Designing a nanobody against a GreA/GreB C-terminal domain protein

Target sequence: MVANLHLRDYVRLNMEYNIRTFNSHDIKRIRGFLDLATDSKKGERYKSLVRLKNDLAYADIVLPEEMPGNVVTMNSRIRIDNASSKGTEEITLVFPQEADYNQGKVSLLAPLGAALLGCRQGDTVTYIAPGGEVMVKIMEILYQPEANGDFTA

Starting nanobody sequence: QVQLVESGGGSVQAGGSLRLSCAASGSTISIYRMGWYRQAPGKQRELVAAIFPDGKTYYADFVKGRFTISRDNAKNTVYLQMNSLKPEDTAVYYCKAQIPVEGLLIEIYDYWGQGTQVTVSS

Co-folded model of the target and the binder:
């Protein structure tokens, strides 16, 4: 295992062979939101969404009851470490209509949400923020609906 | 409906090689995302490698260049060449066919083979 990841190497690995995992119940709805959000849109601020949409073509689709417990899924609550800030934070990844800044509910359509969805605990991902590219490590999945028997979330 | 039959499993010493085959019938594999998965005792099933209709491939990190997935559309068969085998590779290996997300996902989910045992002794 390489002890240090250079940002360029990390981005190349994630972009070229980024296999994300989705449950079969959510995939159509996720694609629907991505298609609408990327329709006629261009520019750097949509890069995470376009990347997620492109990654969808190579995704591993599993039944909700077969979802590995270490995958970030819709309505998962996770702890992340933002390399450009101090400390860790907890977020819940939600569908757009449930987004709420004050409760840490991050939309799958936000750059951070689009970067995290379908990735695994221990992964490092990047997204574009106003101040530039940000690296985020997925430290822990605190709650995953699938692991707790909730296959309709 | 697709039927998948794995073969080529068996016992081998560490450092050895095996070639798994997944023969398909009932439909051509050219339209499917084909994958190899493995499940060791007491562990969850995990993706090992995948090959897509456009020919692109994916390999799990633990493979580290030791395994190669390939497809022969004329024989309707997918292969997994496994080199430099380690005791940690001991598992039942399964072949899976799945229509890619670009296609219609609602009515067709997954087709699985019955699995083939691979045992690597130290």
């Amino acid at each position: 295992m390489v002890a240090n990841l250079h940002l360029r190497d990390y981005v190349r690995l994630n972009m070229e062979y980024n296999i994300r995992t989705f449950n079969s119940h959510d995939i159509k709805r996720i694609r629907g939101f991505l298609d609408l959000a990327t329709d006629s849109k261009k520019g750097e601020r949509y890069k995470s969404l376009v990347r997620l949409k492109n990654d969808l073509a190579y995704a591993d689709i599993v039944l909700p009851e077969e979802m590995p417990g270490n995958v970030v899924t819709m309505n998962s609550r996770i702890r992340i470490d933002n390399a450009s800030s101090k400390g860790t934070e907890e977020i819940t990844l939600v569908f757009p209509q449930e987004a709420d800044y004050n409760q840490g509910k991050v939309s799958l359509l936000a750059p951070l949400g689009a970067a995290l969805l379908g990735c695994r605990q221990g992964d490092t991902v990047t997204y574009i923020a106003p101040g530039g590219e940000v690296m985020v490590k997925i430290m822990e999945i605190l709650y995953q609906p699938e692991a707790n028997g909730d296959f309709t979330a | 409906q697709v039927q998948l039959v794995e073969s080529g499993g068996g016992s081998v010493q560490a450092g050895g090689s095996l070639r798994l085959s997944c023969a398909a019938s009932g439909s051509t594999i050219s339209i499917y995302r084909m994958g190899w998965y493995r499940q060791a005792p007491g562990k969850q099933r995990e993706l090992v490698a995948a090959i897509f209709p456009d020919g692109k491939t994916y390999y799990a990190d633990f493979v580290k260049g030791r395994f190669t997935i390939s497809r022969d559309n004329a024989k309707n068969t997918v292969y997994l060449q496994m080199n430099s085998l380690k005791p940690e590779d001991t598992a039942v290996y399964y072949c899976k066919a799945q229509i890619p997300v670009e296609g219609l996902l609602i009515e067709i989910y997954d087709y699985w083979g019955q699995g083939t045992q691979v045992t690597v002794s130290s």

The target is a transcription elongation factor GreA/GreB C-terminal domain-containing protein from Spirochaetales. The site spans helical residues, including I27, K28, R31, Y58 and E66, and a strand from D60 to V62. Numbering is sequential along each chain, and mutations are always in the nanobody. All structures and binding effects here are computed, not measured.

The first variant combines Y to N at position 58, in CDR2, with I to V at position 106, in CDR3, and is predicted to bind tighter than the start. N58 keeps the tyrosine's contact with target I19 and adds a hydrogen bond to the backbone of target Y58, while V106 gives up the contact with target K28. The new bond may help, though neither mutation is tested alone. Both carry forward.

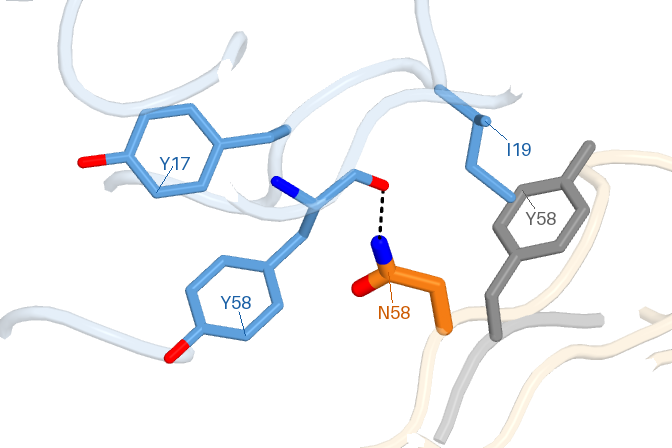
Y to N at position 58 near target Y17, I19 and Y58, with the old side chain gray, the new one orange and target residues blue. Only one of the repeated predictions is pictured each time, with dashes for its possible hydrogen bonds; only those that persist from model to model count as bonds in the text.

The variant with E to W at position 102, in CDR3, behaves in the model as a severely compromised binder. The glutamate only grazes target R31, yet with tryptophan the nanobody cannot be placed reliably. The contacts do not explain this, and the mutation is dropped.

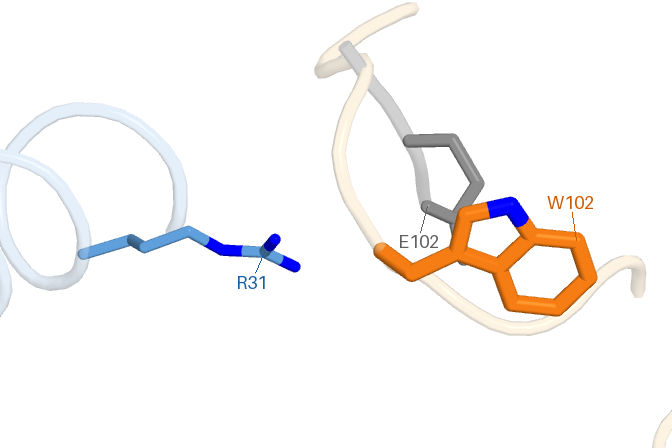
E to W at position 102, with target R31.

From what the model says, D to R at position 110, in CDR3, likely enhances binding greatly. The aspartate sits near target E66, negative beside negative. Arginine forms a salt bridge with E66 and rests against target L63, probably turning repulsion into attraction. Nearby, the nanobody's V106 now meets target I61. R110 joins the best design so far.

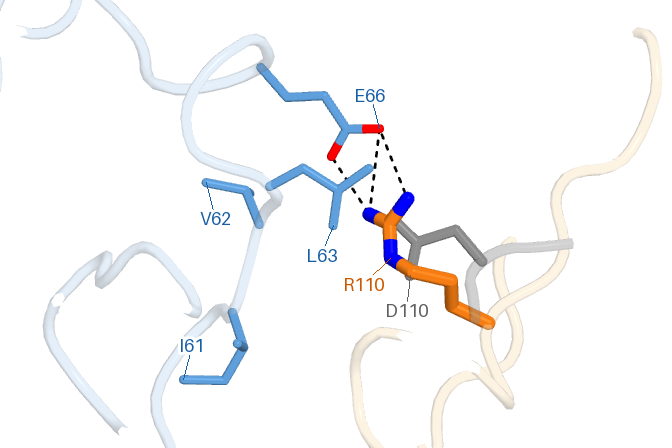
D to R at position 110, with target I61, V62, L63 and E66.

Next, K to M at position 96, in CDR3, versus the best design so far: much weaker predicted binding. Lysine donates a hydrogen bond to the backbone of target I61. Methionine is similar in size but has no donor, and makes no lasting contact. The charged tip appears to matter, so K96 stays.

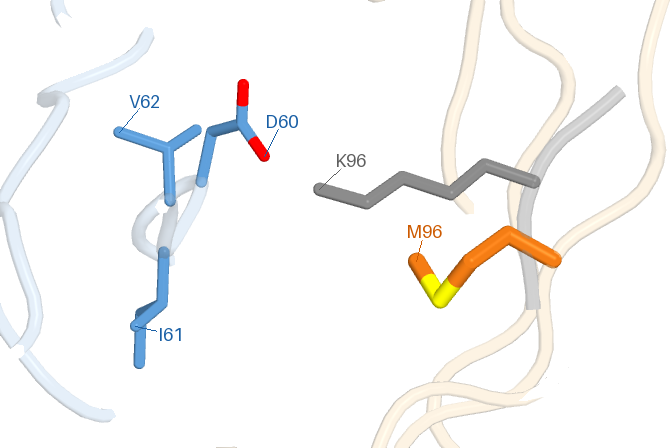
K to M at position 96, with target D60, I61 and V62.

The variant with V to L at position 101, in CDR3, is predicted to bind about the same as the best design so far. Leucine keeps valine's contacts with target I27 and L56 and trades target I61 for R31. Either seems to suit this largely hydrophobic patch, and valine is retained.

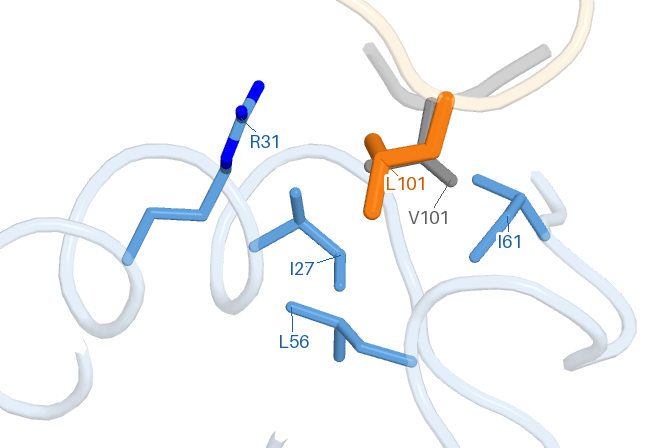
V to L at position 101, with target I27, R31, L56 and I61.

A variant with F to Y at position 52, N to Y at position 58 and L to W at position 104 behaves as a compromised binder in the model. In CDR2, Y52 gains a hydrogen bond to the backbone of target Y58, while position 58 loses its own. W104, in CDR3, merely brushes target R31. The nanobody moves, and its E107 loses a hydrogen bond to target S24. The added bulk seems to buy little, and the set is discarded.

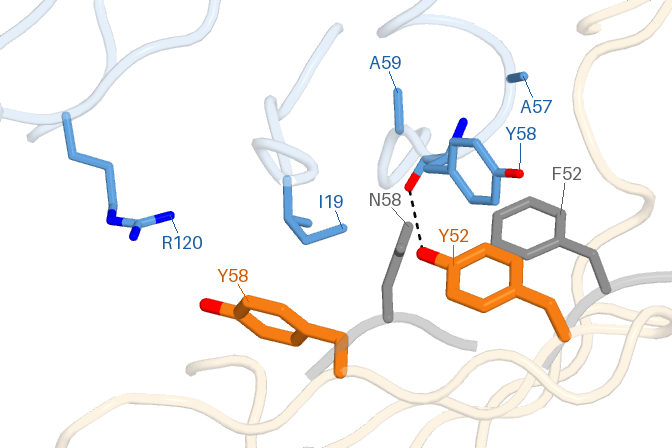
F to Y at position 52 and N to Y at position 58, with target I19, A57, Y58 and A59.

According to the model, V to I at position 106 with E to R at position 107 likely diminishes binding greatly. E107, in CDR3, has a salt bridge with target K28, a hydrogen bond to target S24 and contact with target L63. Arginine keeps none of these, I106 leaves target I61, and the nanobody is displaced. Repulsion from K28 is plausible, but the two effects cannot be separated. Neither mutation is kept.

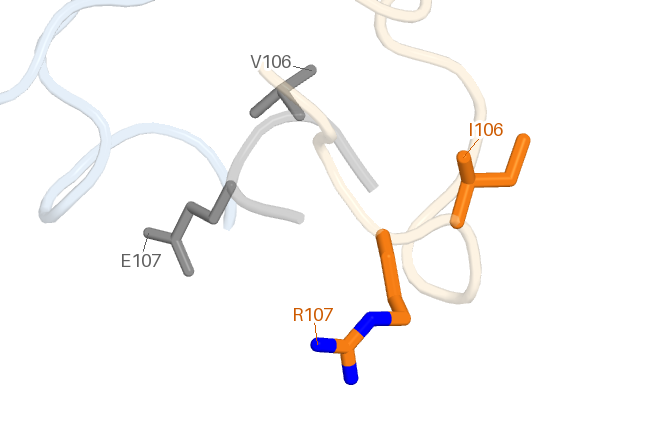
V to I at position 106 and E to R at position 107, with the old binder laid onto the new pose and no target residue close enough to draw.

R to T at position 33 with V to W at position 101, against the best design so far: far weaker in prediction. No dependable complex emerges. Threonine cannot reproduce the salt bridge from R33, in CDR1, to target D60, and tryptophan may crowd valine's place among target I27, L56 and I61. Either could be responsible, and both are dropped.

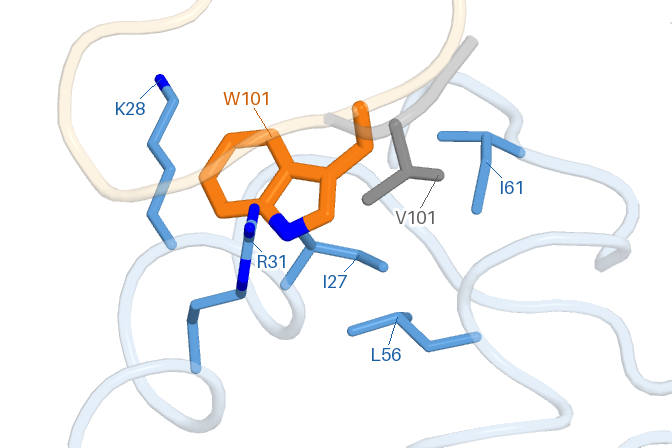
V to W at position 101, laid onto the earlier design's pose, with target I27, K28, R31, L56 and I61.

The variant with V to R at position 106 is expected to bind much more weakly than the best design so far. Valine touches target I61, whereas arginine finds no stable partner and the nanobody repositions. A long cation is probably ill suited to a nonpolar contact near target K28 and R31. V106 stays.

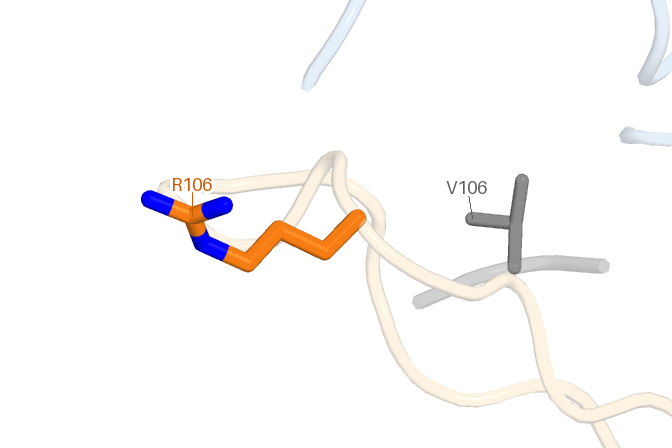
V to R at position 106, with the old binder laid onto the new pose and no target residue close enough to draw.

Combining F to Y at position 52, N to Y at position 58 and E to W at position 102 gives a compromised binder in the model. The hydrogen bond to the backbone of target Y58 again passes from position 58 to 52. This time W102 settles against target L34, K53 and L56, so its fit seems to depend on the surrounding sequence. However, the binding geometry changes and the nanobody's E107 leaves target L63. The set is not kept.

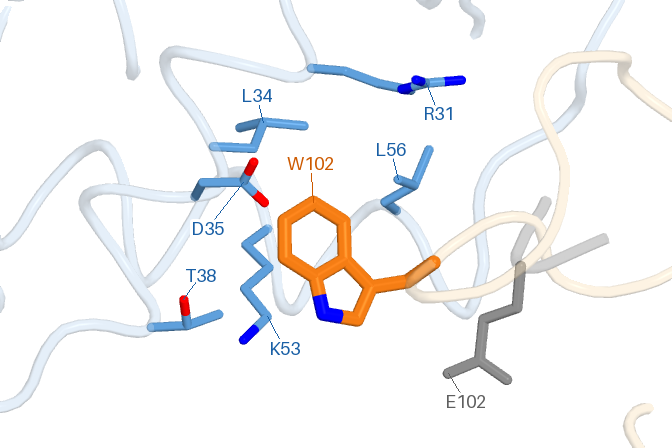
E to W at position 102, with target R31, L34, D35, K53 and L56.

From the model, R to P at position 33 with D to S at position 54 likely diminishes binding sharply. The nanobody cannot be positioned with confidence. Proline removes the salt bridge to target D60, and serine may be too short to replace the hydrogen bond from D54, in CDR2, to target Y58. Both variants lacking R33 fare badly, though each carries a second mutation. R33 and D54 remain.

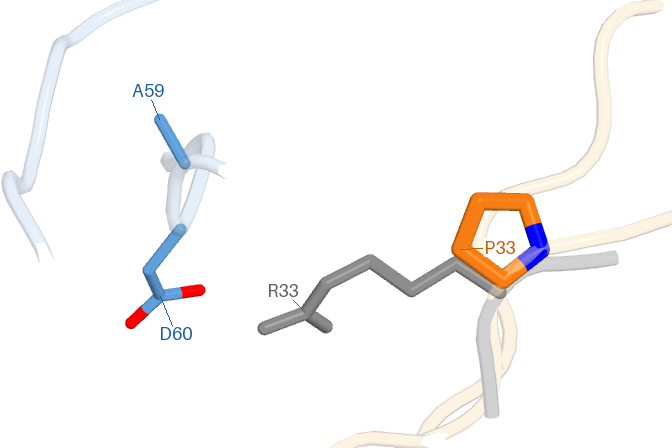
R to P at position 33, laid onto the earlier design's pose, with target A59 and D60.

F to Q at position 52 with R to M at position 110, versus the best design so far: weaker predicted binding. Q52 still touches target Y58, but without an aromatic ring. M110 lies along target I61, V62 and L63 and forfeits the salt bridge with target E66. Nonpolar contact may not repay that loss, although Q52 could also contribute. Both are dropped.

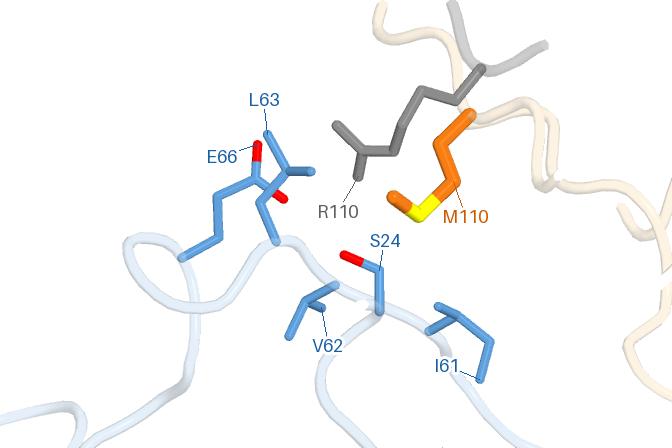
R to M at position 110, with target I61, V62, L63 and E66.

The variant with N to Y at position 58, E to W at position 102 and L to W at position 104 is predicted to bind more weakly than the best design so far. Position 58 loses its hydrogen bond to the target backbone. W102 reaches target K53 and L56, but the nanobody's V101 loses that same L56, and W104 only skims target R31. The gains apparently fall short of the losses, so nothing carries forward.

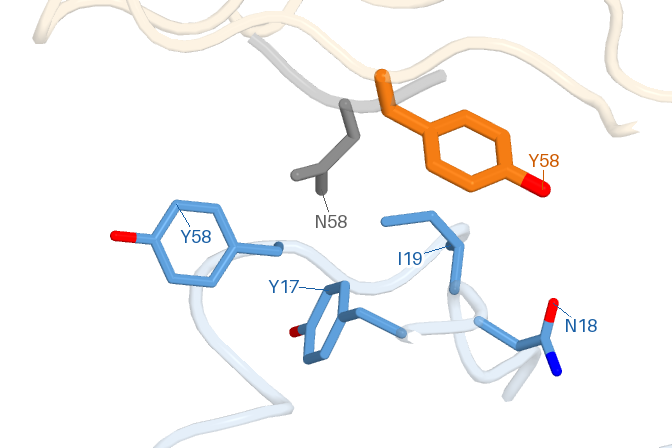
N to Y at position 58, with target Y17, N18, I19 and Y58.

A variant with K to R at position 56, V to I at position 101 and V to L at position 106 behaves as a badly compromised binder in the model. R56, in CDR2, keeps the contact with target Y58. I101, however, loses target I27 and L56, and L106 leaves target I61 as the nanobody changes position. Conservative mutations can evidently disturb the fit together, and these are discarded.

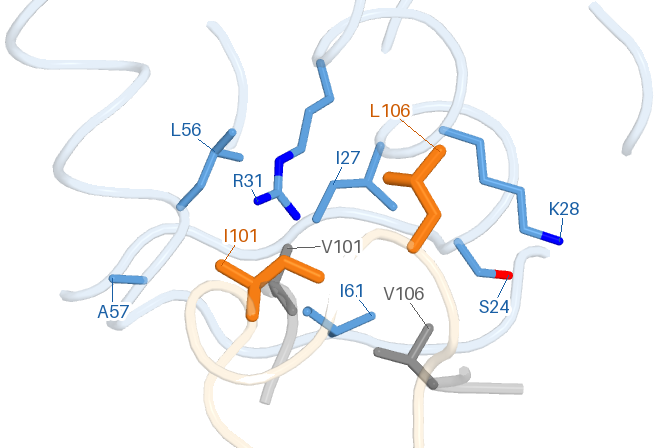
V to I at position 101 and V to L at position 106, with target I27, K28, R31, L56 and I61.

From what the model says, N to Y at position 58, P to L at position 100 and E to W at position 102 together likely enhance binding. Position 58 again gives up its backbone hydrogen bond. In CDR3, where proline makes no lasting contact, L100 meets target L56 and I61. W102 lies against target R31, L34 and L56 and hydrogen bonds to target D35. The nanobody resettles, with its R33 reaching the backbone of target Y58. The other variants containing Y58 and W102 lose ground, which points to L100, though it is never tested alone. All three mutations are kept.

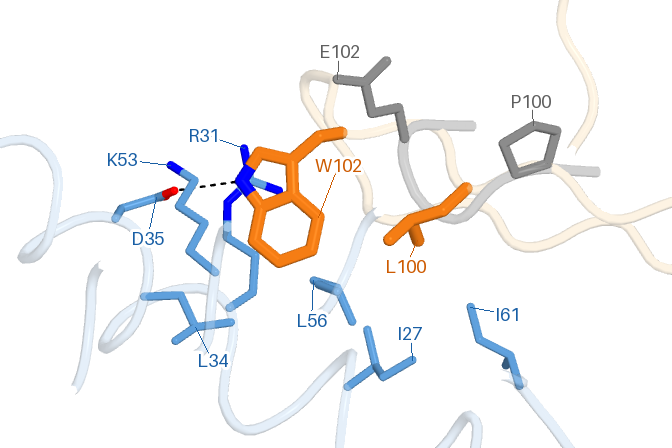
P to L at position 100 and E to W at position 102, with target R31, L34, D35, L56 and I61.

This variant is the best overall, with a confidently modelled interface and far better predicted binding than the start. It carries L100, W102, V106 and R110, with position 58 back to tyrosine.

Final sequence: QVQLVESGGGSVQAGGSLRLSCAASGSTISIYRMGWYRQAPGKQRELVAAIFPDGKTYYADFVKGRFTISRDNAKNTVYLQMNSLKPEDTAVYYCKAQILVWGLLVEIYRYWGQGTQVTVSS

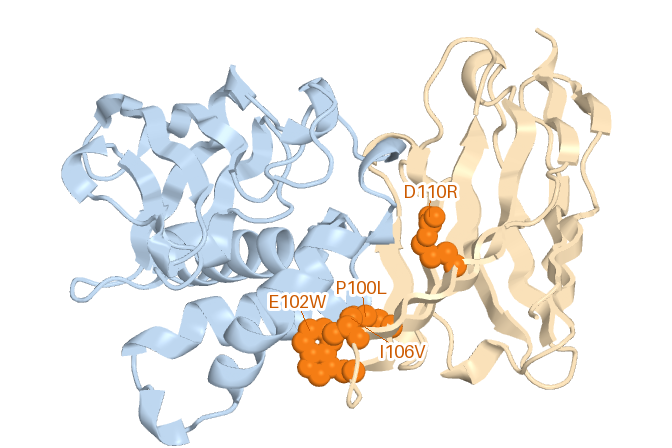
The final complex, with the target pale blue, the nanobody pale orange and side chains that differ from the start as orange spheres.

The predictions favor polar partners along the target's strand. The nanobody's R33, Y37 and K96 surround target D60, while its K96 and Q98 hydrogen bond to the backbone of target I61. Target E66 calls for a positive side chain at position 110, the clearest single gain. The nanobody's F52, D54 and K56 surround target Y58, and its own Y58 covers target I19.

The helical face favors hydrophobic side chains from CDR3: leucine at 100, valine at 106 and isoleucine at 108. Tryptophan at 102 is favored only in the combination that includes L100. The predictions argue against a negative charge at 110, methionine at 96 and arginine at 106. Less firmly, since these mutations come in groups, they also discourage replacing R33, reversing the charge at 107, and placing tryptophan at 101 or 104.